The starting design is a nanobody set against a bacterial DUF59 domain-containing protein.

Target sequence: MDASREESPSPPPPDSALAAAPNPGAAPAPAGGPTAPTEQQVWEVLRTCYDPEIPVNIVDLGLVYDIDLRGSTVNLKMTLTAPGCHLGGQIAGDVQTKILSLDGIEEANVELVWDPPWHPSMISAAGKKILGLE

Starting nanobody: QVQLQESGGGLVQAGGSLRLSCAASGSTFPIDGTGWYRQAPGKQRELLASITSDGSANYADSVKDRFTISRDNAKNTVYLQINSLKPEDTAVYYCNSASLDSGGRLQSYWGQGTQVTVSS

Predicted structure:
Amino acid sequence: MDASREESPSPPPPDSALAAAPNPGAAPAPAGGPTAPTEQQVWEVLRTCYDPEIPVNIVDLGLVYDIDLRGSTVNLKMTLTAPGCHLGGQIAGDVQTKILSLDGIEEANVELVWDPPWHPSMISAAGKKILGLE
Amino acid sequence: QVQLQESGGGLVQAGGSLRLSCAASGSTFPIDGTGWYRQAPGKQRELLASITSDGSANYADSVKDRFTISRDNAKNTVYLQINSLKPEDTAVYYCNSASLDSGGRLQSYWGQGTQVTVSS
């Protein structure tokens, strides 16, 4: 797993090798960042995203189903507590904006999914404490 | 069923302060899971702060240095102290509580709101 390093850089650089007439004027920015974004940073930002009608962040409500971080791209699958809620675009937009604020992230794709349907058992222990359900 | 009533709003000059109150009545006391939201005309409602029954508070970044949420469980009341007010803070302020009903659905309960108007 993991560890596998799946990161072999066997990527084909055929397009870059030919088109690269690198401009020295752009040299400083990409060289300064050894800090690749981490999944933990993505989770931390998601904990600052809140439901517009329930005062609990979306992670503690159990709304985040999958995070797939590939380089500078985050692909997120999330749901809502009620299907058909017209606030879904607002929540997805806020989530996308906050993920894009992380250093090293260039693209964030937020997909609303409905399978499996959300259920209250998905609320975390912290979310249950906030809602008085423990 | 919980009933929430906000008070303490009004007209204030920029730089001023108000203390908003959310008094709870109904079948369950003290209330759990309480938050303050606001909604300016033409804008979406936004969460400003939330507080647990044991007093742990969370704040939106936009207000964390100026607003303080607190509670008095003996009075079943949650407060929002709003300091250093700016014209951009003009909005109706709502308190909210959320709970699971017997059918497993999350239900939100809202007060009627209290108007805060900040003049420049």

Residues are numbered sequentially along each chain, not by an antibody scheme. All structures and binding outcomes here are predictions, with no affinity measurements behind them.

The nanobody's Y37, N96 and S108 hydrogen-bond to the backbone of the target's loop at E53 and I54. Its G33 hydrogen-bonds to target I130, and its D54 forms a salt bridge with target K129. In CDR3, L100 and L106 make nonpolar contacts. Each mutant is built from, and compared with, the best design so far, called the baseline.

## Position 100

What does L100→I do to the starting design?

The modelled interaction gets weaker. Leucine rests against the target's P120 and L133, whereas the isoleucine mutant cannot be placed reliably. Isoleucine branches closer to the backbone and may fit this arrangement less well. The baseline stays.

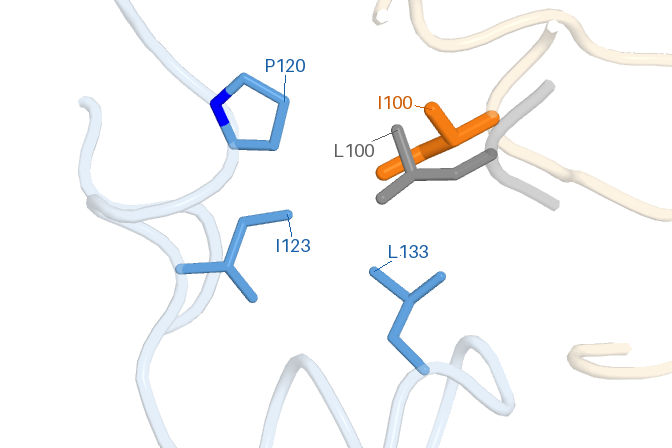
L100→I beside target P120, I123 and L133, with the old side chain gray, the new one orange and the target's residues blue. Throughout, dashed lines are the polar contacts of just the one model drawn; only those that persist from model to model count as bonds in the text.

## A charge at 106

How does L106→R fare?

It is a much poorer predicted binder and is dropped. Leucine lies against the target's I54 and W118, and with arginine no dependable pose emerges. Burying a charge between these hydrophobic side chains is probably costly.

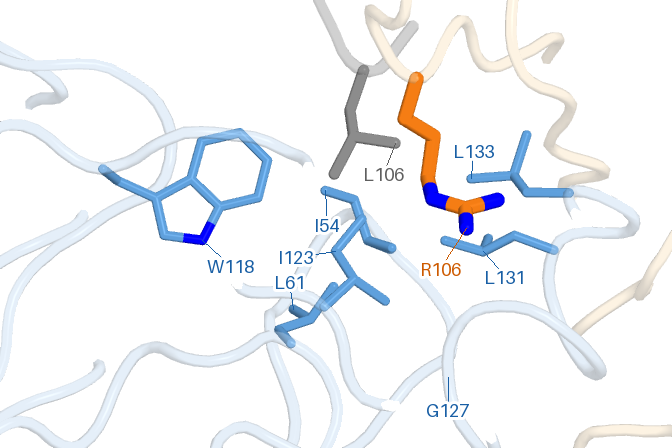
L106→R laid onto the baseline's pose, near target I54, W118 and L131.

## An amide at 106

What happens with the uncharged substitution L106→Q?

This mutant comes out far behind in the prediction, so leucine stays. Its position on the target is again uncertain. Taken with arginine, this suggests that target I54 and W118 need a nonpolar partner, and that removing the charge is not enough.

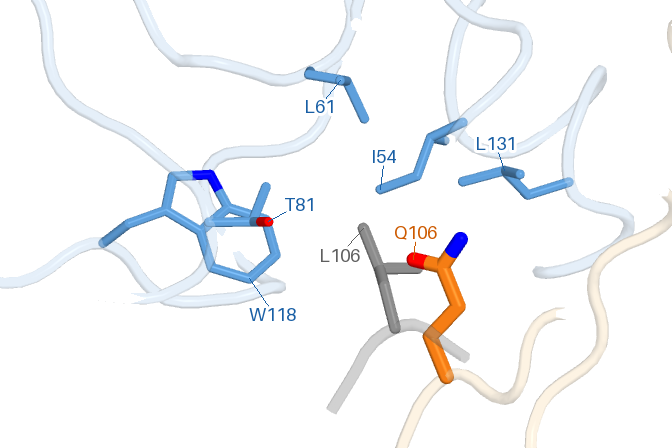
L106→Q laid onto the baseline's pose, near target I54, L61 and W118.

## CDR2 and CDR3 together

What is the effect of S50→L + T52→V + L100→G?

The combination is far inferior by the score and is discarded. In the baseline, S50 grazes target P55, T52 leans on target I130, and L100 meets target P120 and L133. The mutant has no trustworthy pose. Glycine removes a nonpolar side chain and leucine may crowd position 50, but the effects cannot be separated.

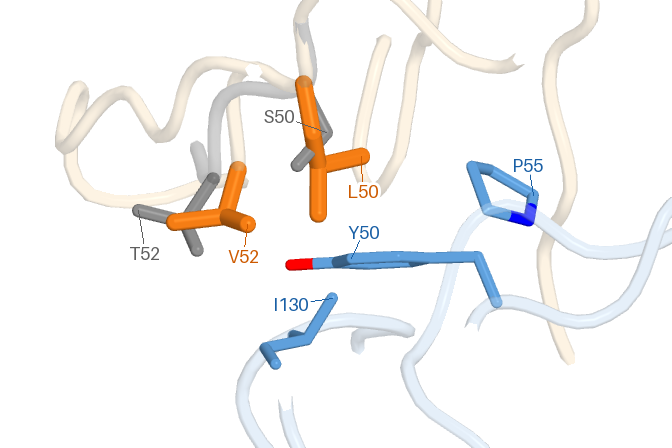
S50→L and T52→V near target Y50, P55 and I130.

## A ring at 103

How does G103→F in CDR3 compare?

The modelled interaction gets stronger, and this mutant becomes the baseline. Neither residue keeps a consistent contact with the target, so contacts do not explain the gain. Replacing flexible glycine may restrict the loop's shape.

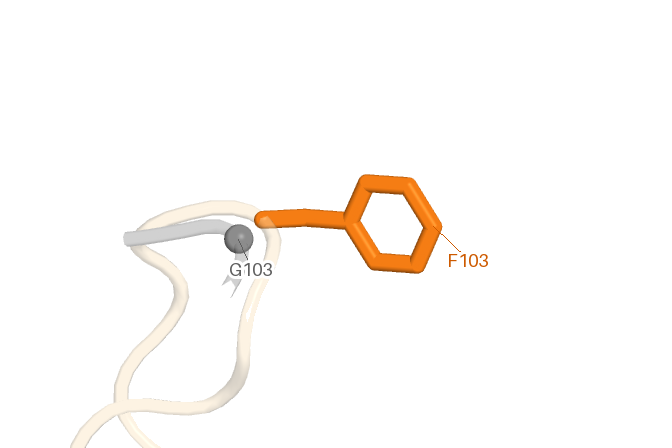
G103→F, with no target residue close enough to draw.

## Larger side chains

What follows from S50→R + L100→F + S108→I?

The result is a far poorer predicted binder, with no reliable placement, and the baseline holds. S50 had skimmed target P55 and I130, L100 had met target P120 and L133, and S108 had hydrogen-bonded to the backbone of target E53. Isoleucine lacks serine's hydroxyl, and the other replacements add bulk. Any of them could be responsible.

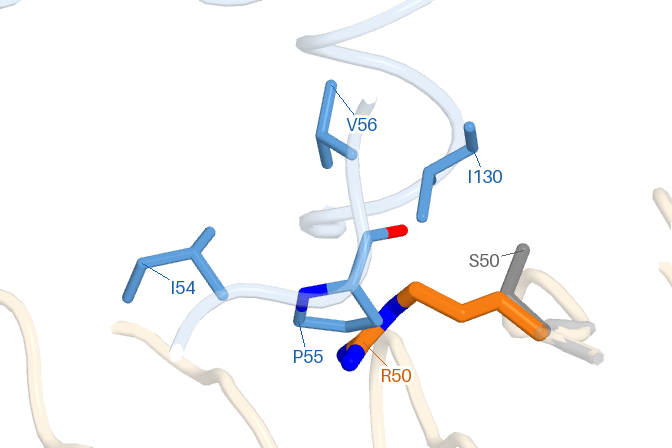
S50→R laid onto the baseline's pose, near target I54, P55 and I130.

## Changes in CDR1

Where does D32→S + G33→S + G35→I leave the design?

It comes out far behind in the prediction and is not kept. In the baseline, D32 sits against target L131 and G132, G33 bonds backbone to backbone with target I130, and G35 brushes target P55. The mutant's pose is uncertain. Side chains in place of the glycines might obstruct this close approach, though no substitution is isolated.

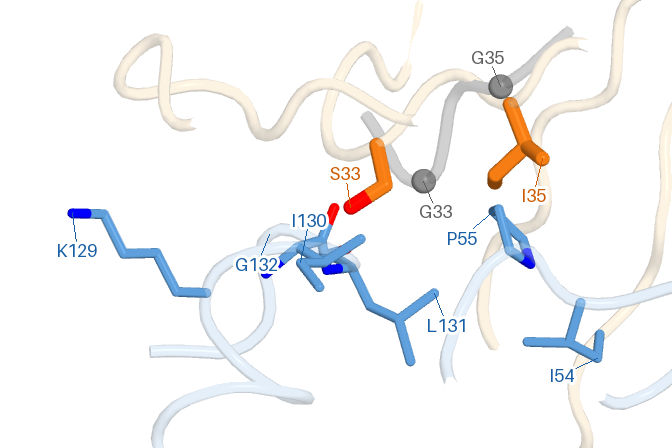
G33→S and G35→I laid onto the baseline's pose, near target P55, I130 and L131.

## Position 100 alongside F103

What does L100→I do now that the baseline carries F103?

The modelled interaction gets much weaker, so leucine remains. As before, leucine contacts target P120 and L133, and isoleucine leaves the complex without a dependable pose. F103 does not make this swap tolerable.

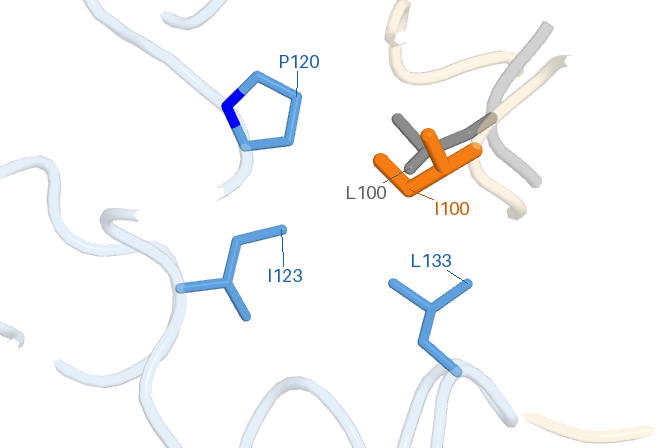
L100→I near target P120, I123 and L133.

## Changes across CDR3

How does N96→Y + L100→I + G104→N turn out?

This mutant is a better predicted binder and becomes the baseline, in a different pose. N96 had hydrogen-bonded to the backbone of target E53, while Y96 lies against target P55 and L131, a nonpolar surface suited to a ring. I100 keeps target P120 but loses L133. N104 settles against target H119 and P120, where glycine had only grazed W118 and P120.

No substitution can be credited alone. Since L100→I by itself lowers predicted binding, its acceptance here probably depends on its companions and the new pose.

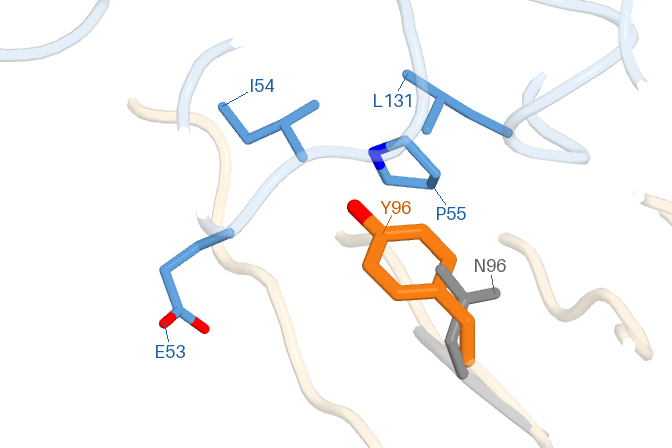
N96→Y, with the old binder laid onto the new pose, near target E53, P55 and L131.

## CDR1 with position 104

What comes of D32→Q + G33→A + N104→Q?

It is far inferior by the score, and the baseline stands. D32's faint contact with target G132 and L133 vanishes with glutamine. A33 presses on target G132, where glycine had skimmed L131 through L133. Q104 retains target P120 but loses H119. That loss or crowding at position 33 could matter, but neither is tested alone.

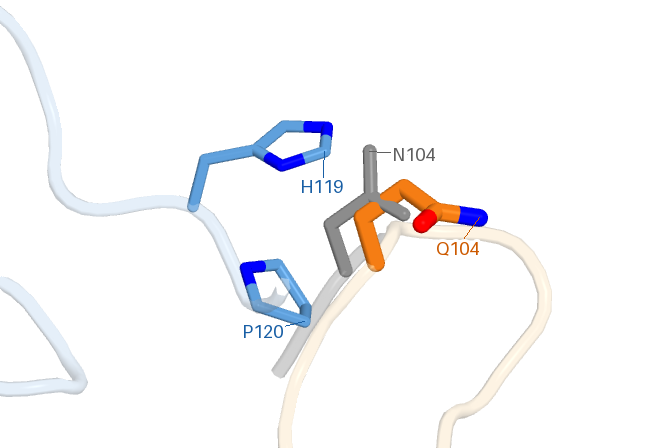
N104→Q beside target H119 and P120.

## Position 53

What does S53→A in CDR2 change?

Predicted binding is essentially unchanged, and serine is retained. Both residues only brush target G132, so the hydroxyl appears to contribute little.

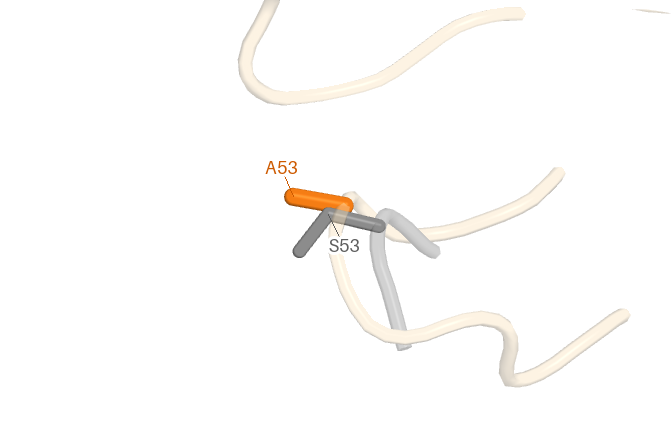
S53→A, with no target residue near enough to show.

## Position 59

How does Y59→D in CDR2 perform?

It comes out level in the prediction, and the baseline keeps tyrosine. Neither side chain engages the target consistently, which may be why trading a ring for a charge matters so little.

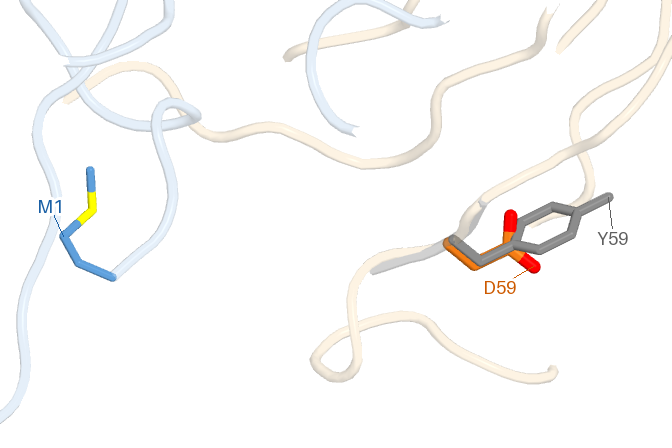
Y59→D, with target M1 drawn.

## Positions 50, 51 and 100

What results from S50→A + I51→R + I100→Y?

The modelled interaction gets far weaker, no reliable pose is found, and the mutant is set aside. In the baseline, S50 hydrogen-bonds to the backbone of target K129, I51 grazes target G132, and I100 rests on target P120. Losing the hydroxyl, adding a charge and enlarging position 100 are all possible causes.

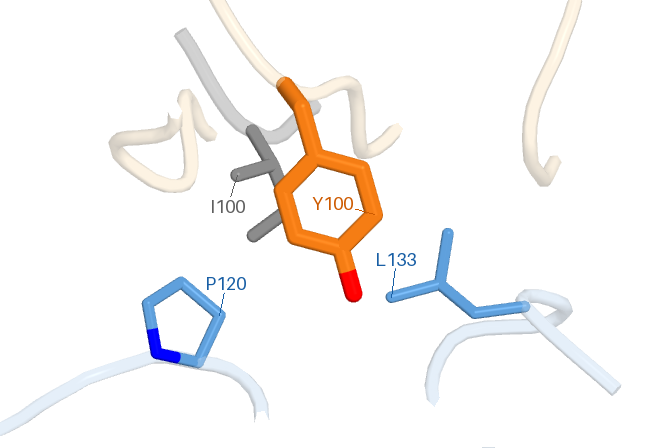
I100→Y near target P120 and L133.

## Position 34

What is the effect of T34→S in CDR1?

It is superior by the score and becomes the baseline. Serine keeps threonine's hydroxyl but lacks its methyl group. Both touch target L131 and G132 only lightly, so the contacts leave the improvement unexplained.

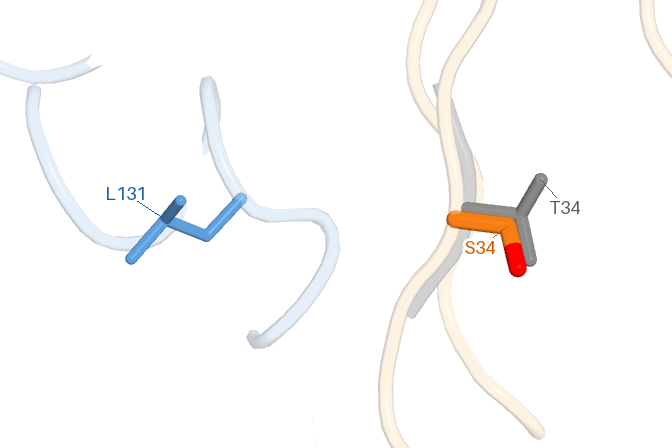
T34→S beside target L131.

## Position 30

How does P30→I in CDR1 compare?

The modelled interaction is about as strong as before, and proline stays. Neither residue makes lasting contact with the target, and proline's rigidity seems dispensable here.

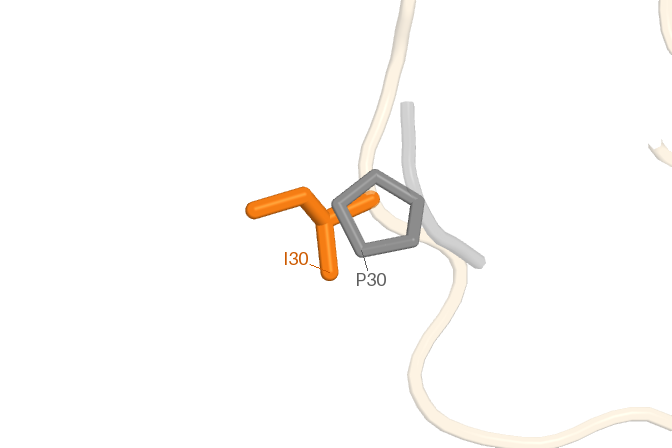
P30→I, with no target residue within drawing distance.

## Position 31

What happens with I31→F in CDR1?

It roughly ties in the prediction and is not adopted. Neither side chain holds a contact with the target. Elsewhere, the nanobody's N58 gains a hydrogen bond to the backbone of target E134, R105 meets target A82, and S108 meets target E53, yet these bring no clear predicted benefit.

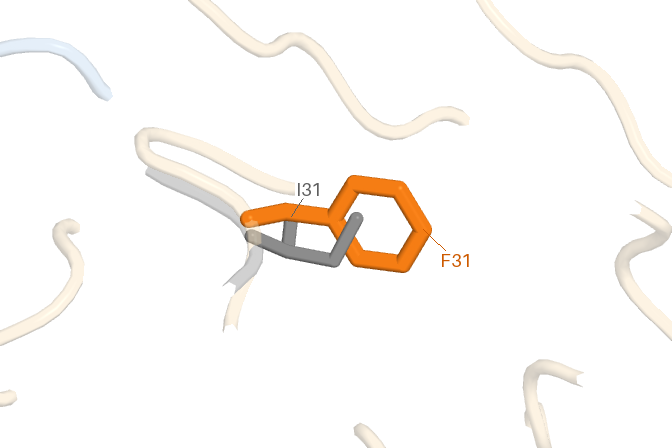
I31→F, with no target residue close enough to appear.

## What the predictions favor

The best design carries T34→S + N96→Y + L100→I + G103→F + G104→N. It is a far better predicted binder than the start, and its interface is modelled with confidence.

Final nanobody: QVQLQESGGGLVQAGGSLRLSCAASGSTFPIDGSGWYRQAPGKQRELLASITSDGSANYADSVKDRFTISRDNAKNTVYLQINSLKPEDTAVYYCYSASIDSFNRLQSYWGQGTQVTVSS

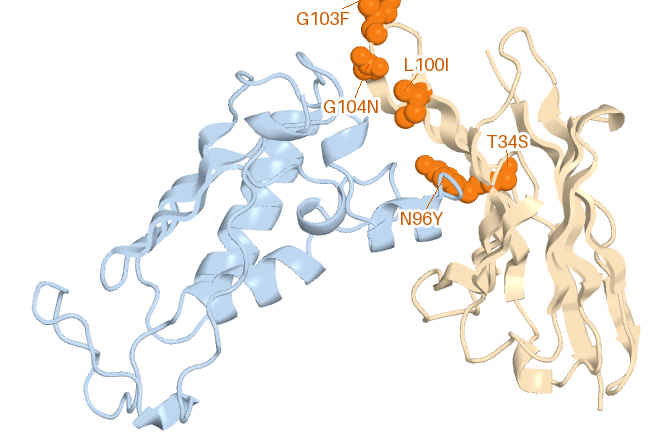
The final complex, with the target pale blue, the binder pale orange and side chains that differ from the start as orange spheres.

The predictions favor nonpolar and aromatic side chains over the target's I54, P55, W118 and L131. The nanobody's L106 covers I54, W118 and L131, its Y96 covers P55 and L131, and its Y37 and W110 also meet P55. Framework L47 lies against target I130. At target P120, the favored pairing is aliphatic I100 with the short amide N104, which also reaches target H119. These arrive together with Y96 and are best treated as a set.

Hydrogen-bond donors suit the target's backbone, with the nanobody's S50 bonding to K129 and its W110 to E53, while its T52 rests against target G132 and E134. F103 and S34 help for reasons the contacts do not reveal, and positions 30, 31, 53 and 59 tolerate the substitutions tried.

The predictions argue against polar or charged residues at 106, and against L100→I alone in the starting pose. Replacing S50 or G33, or putting glycine or a ring at 100, also looks risky, although that evidence comes only from combined substitutions.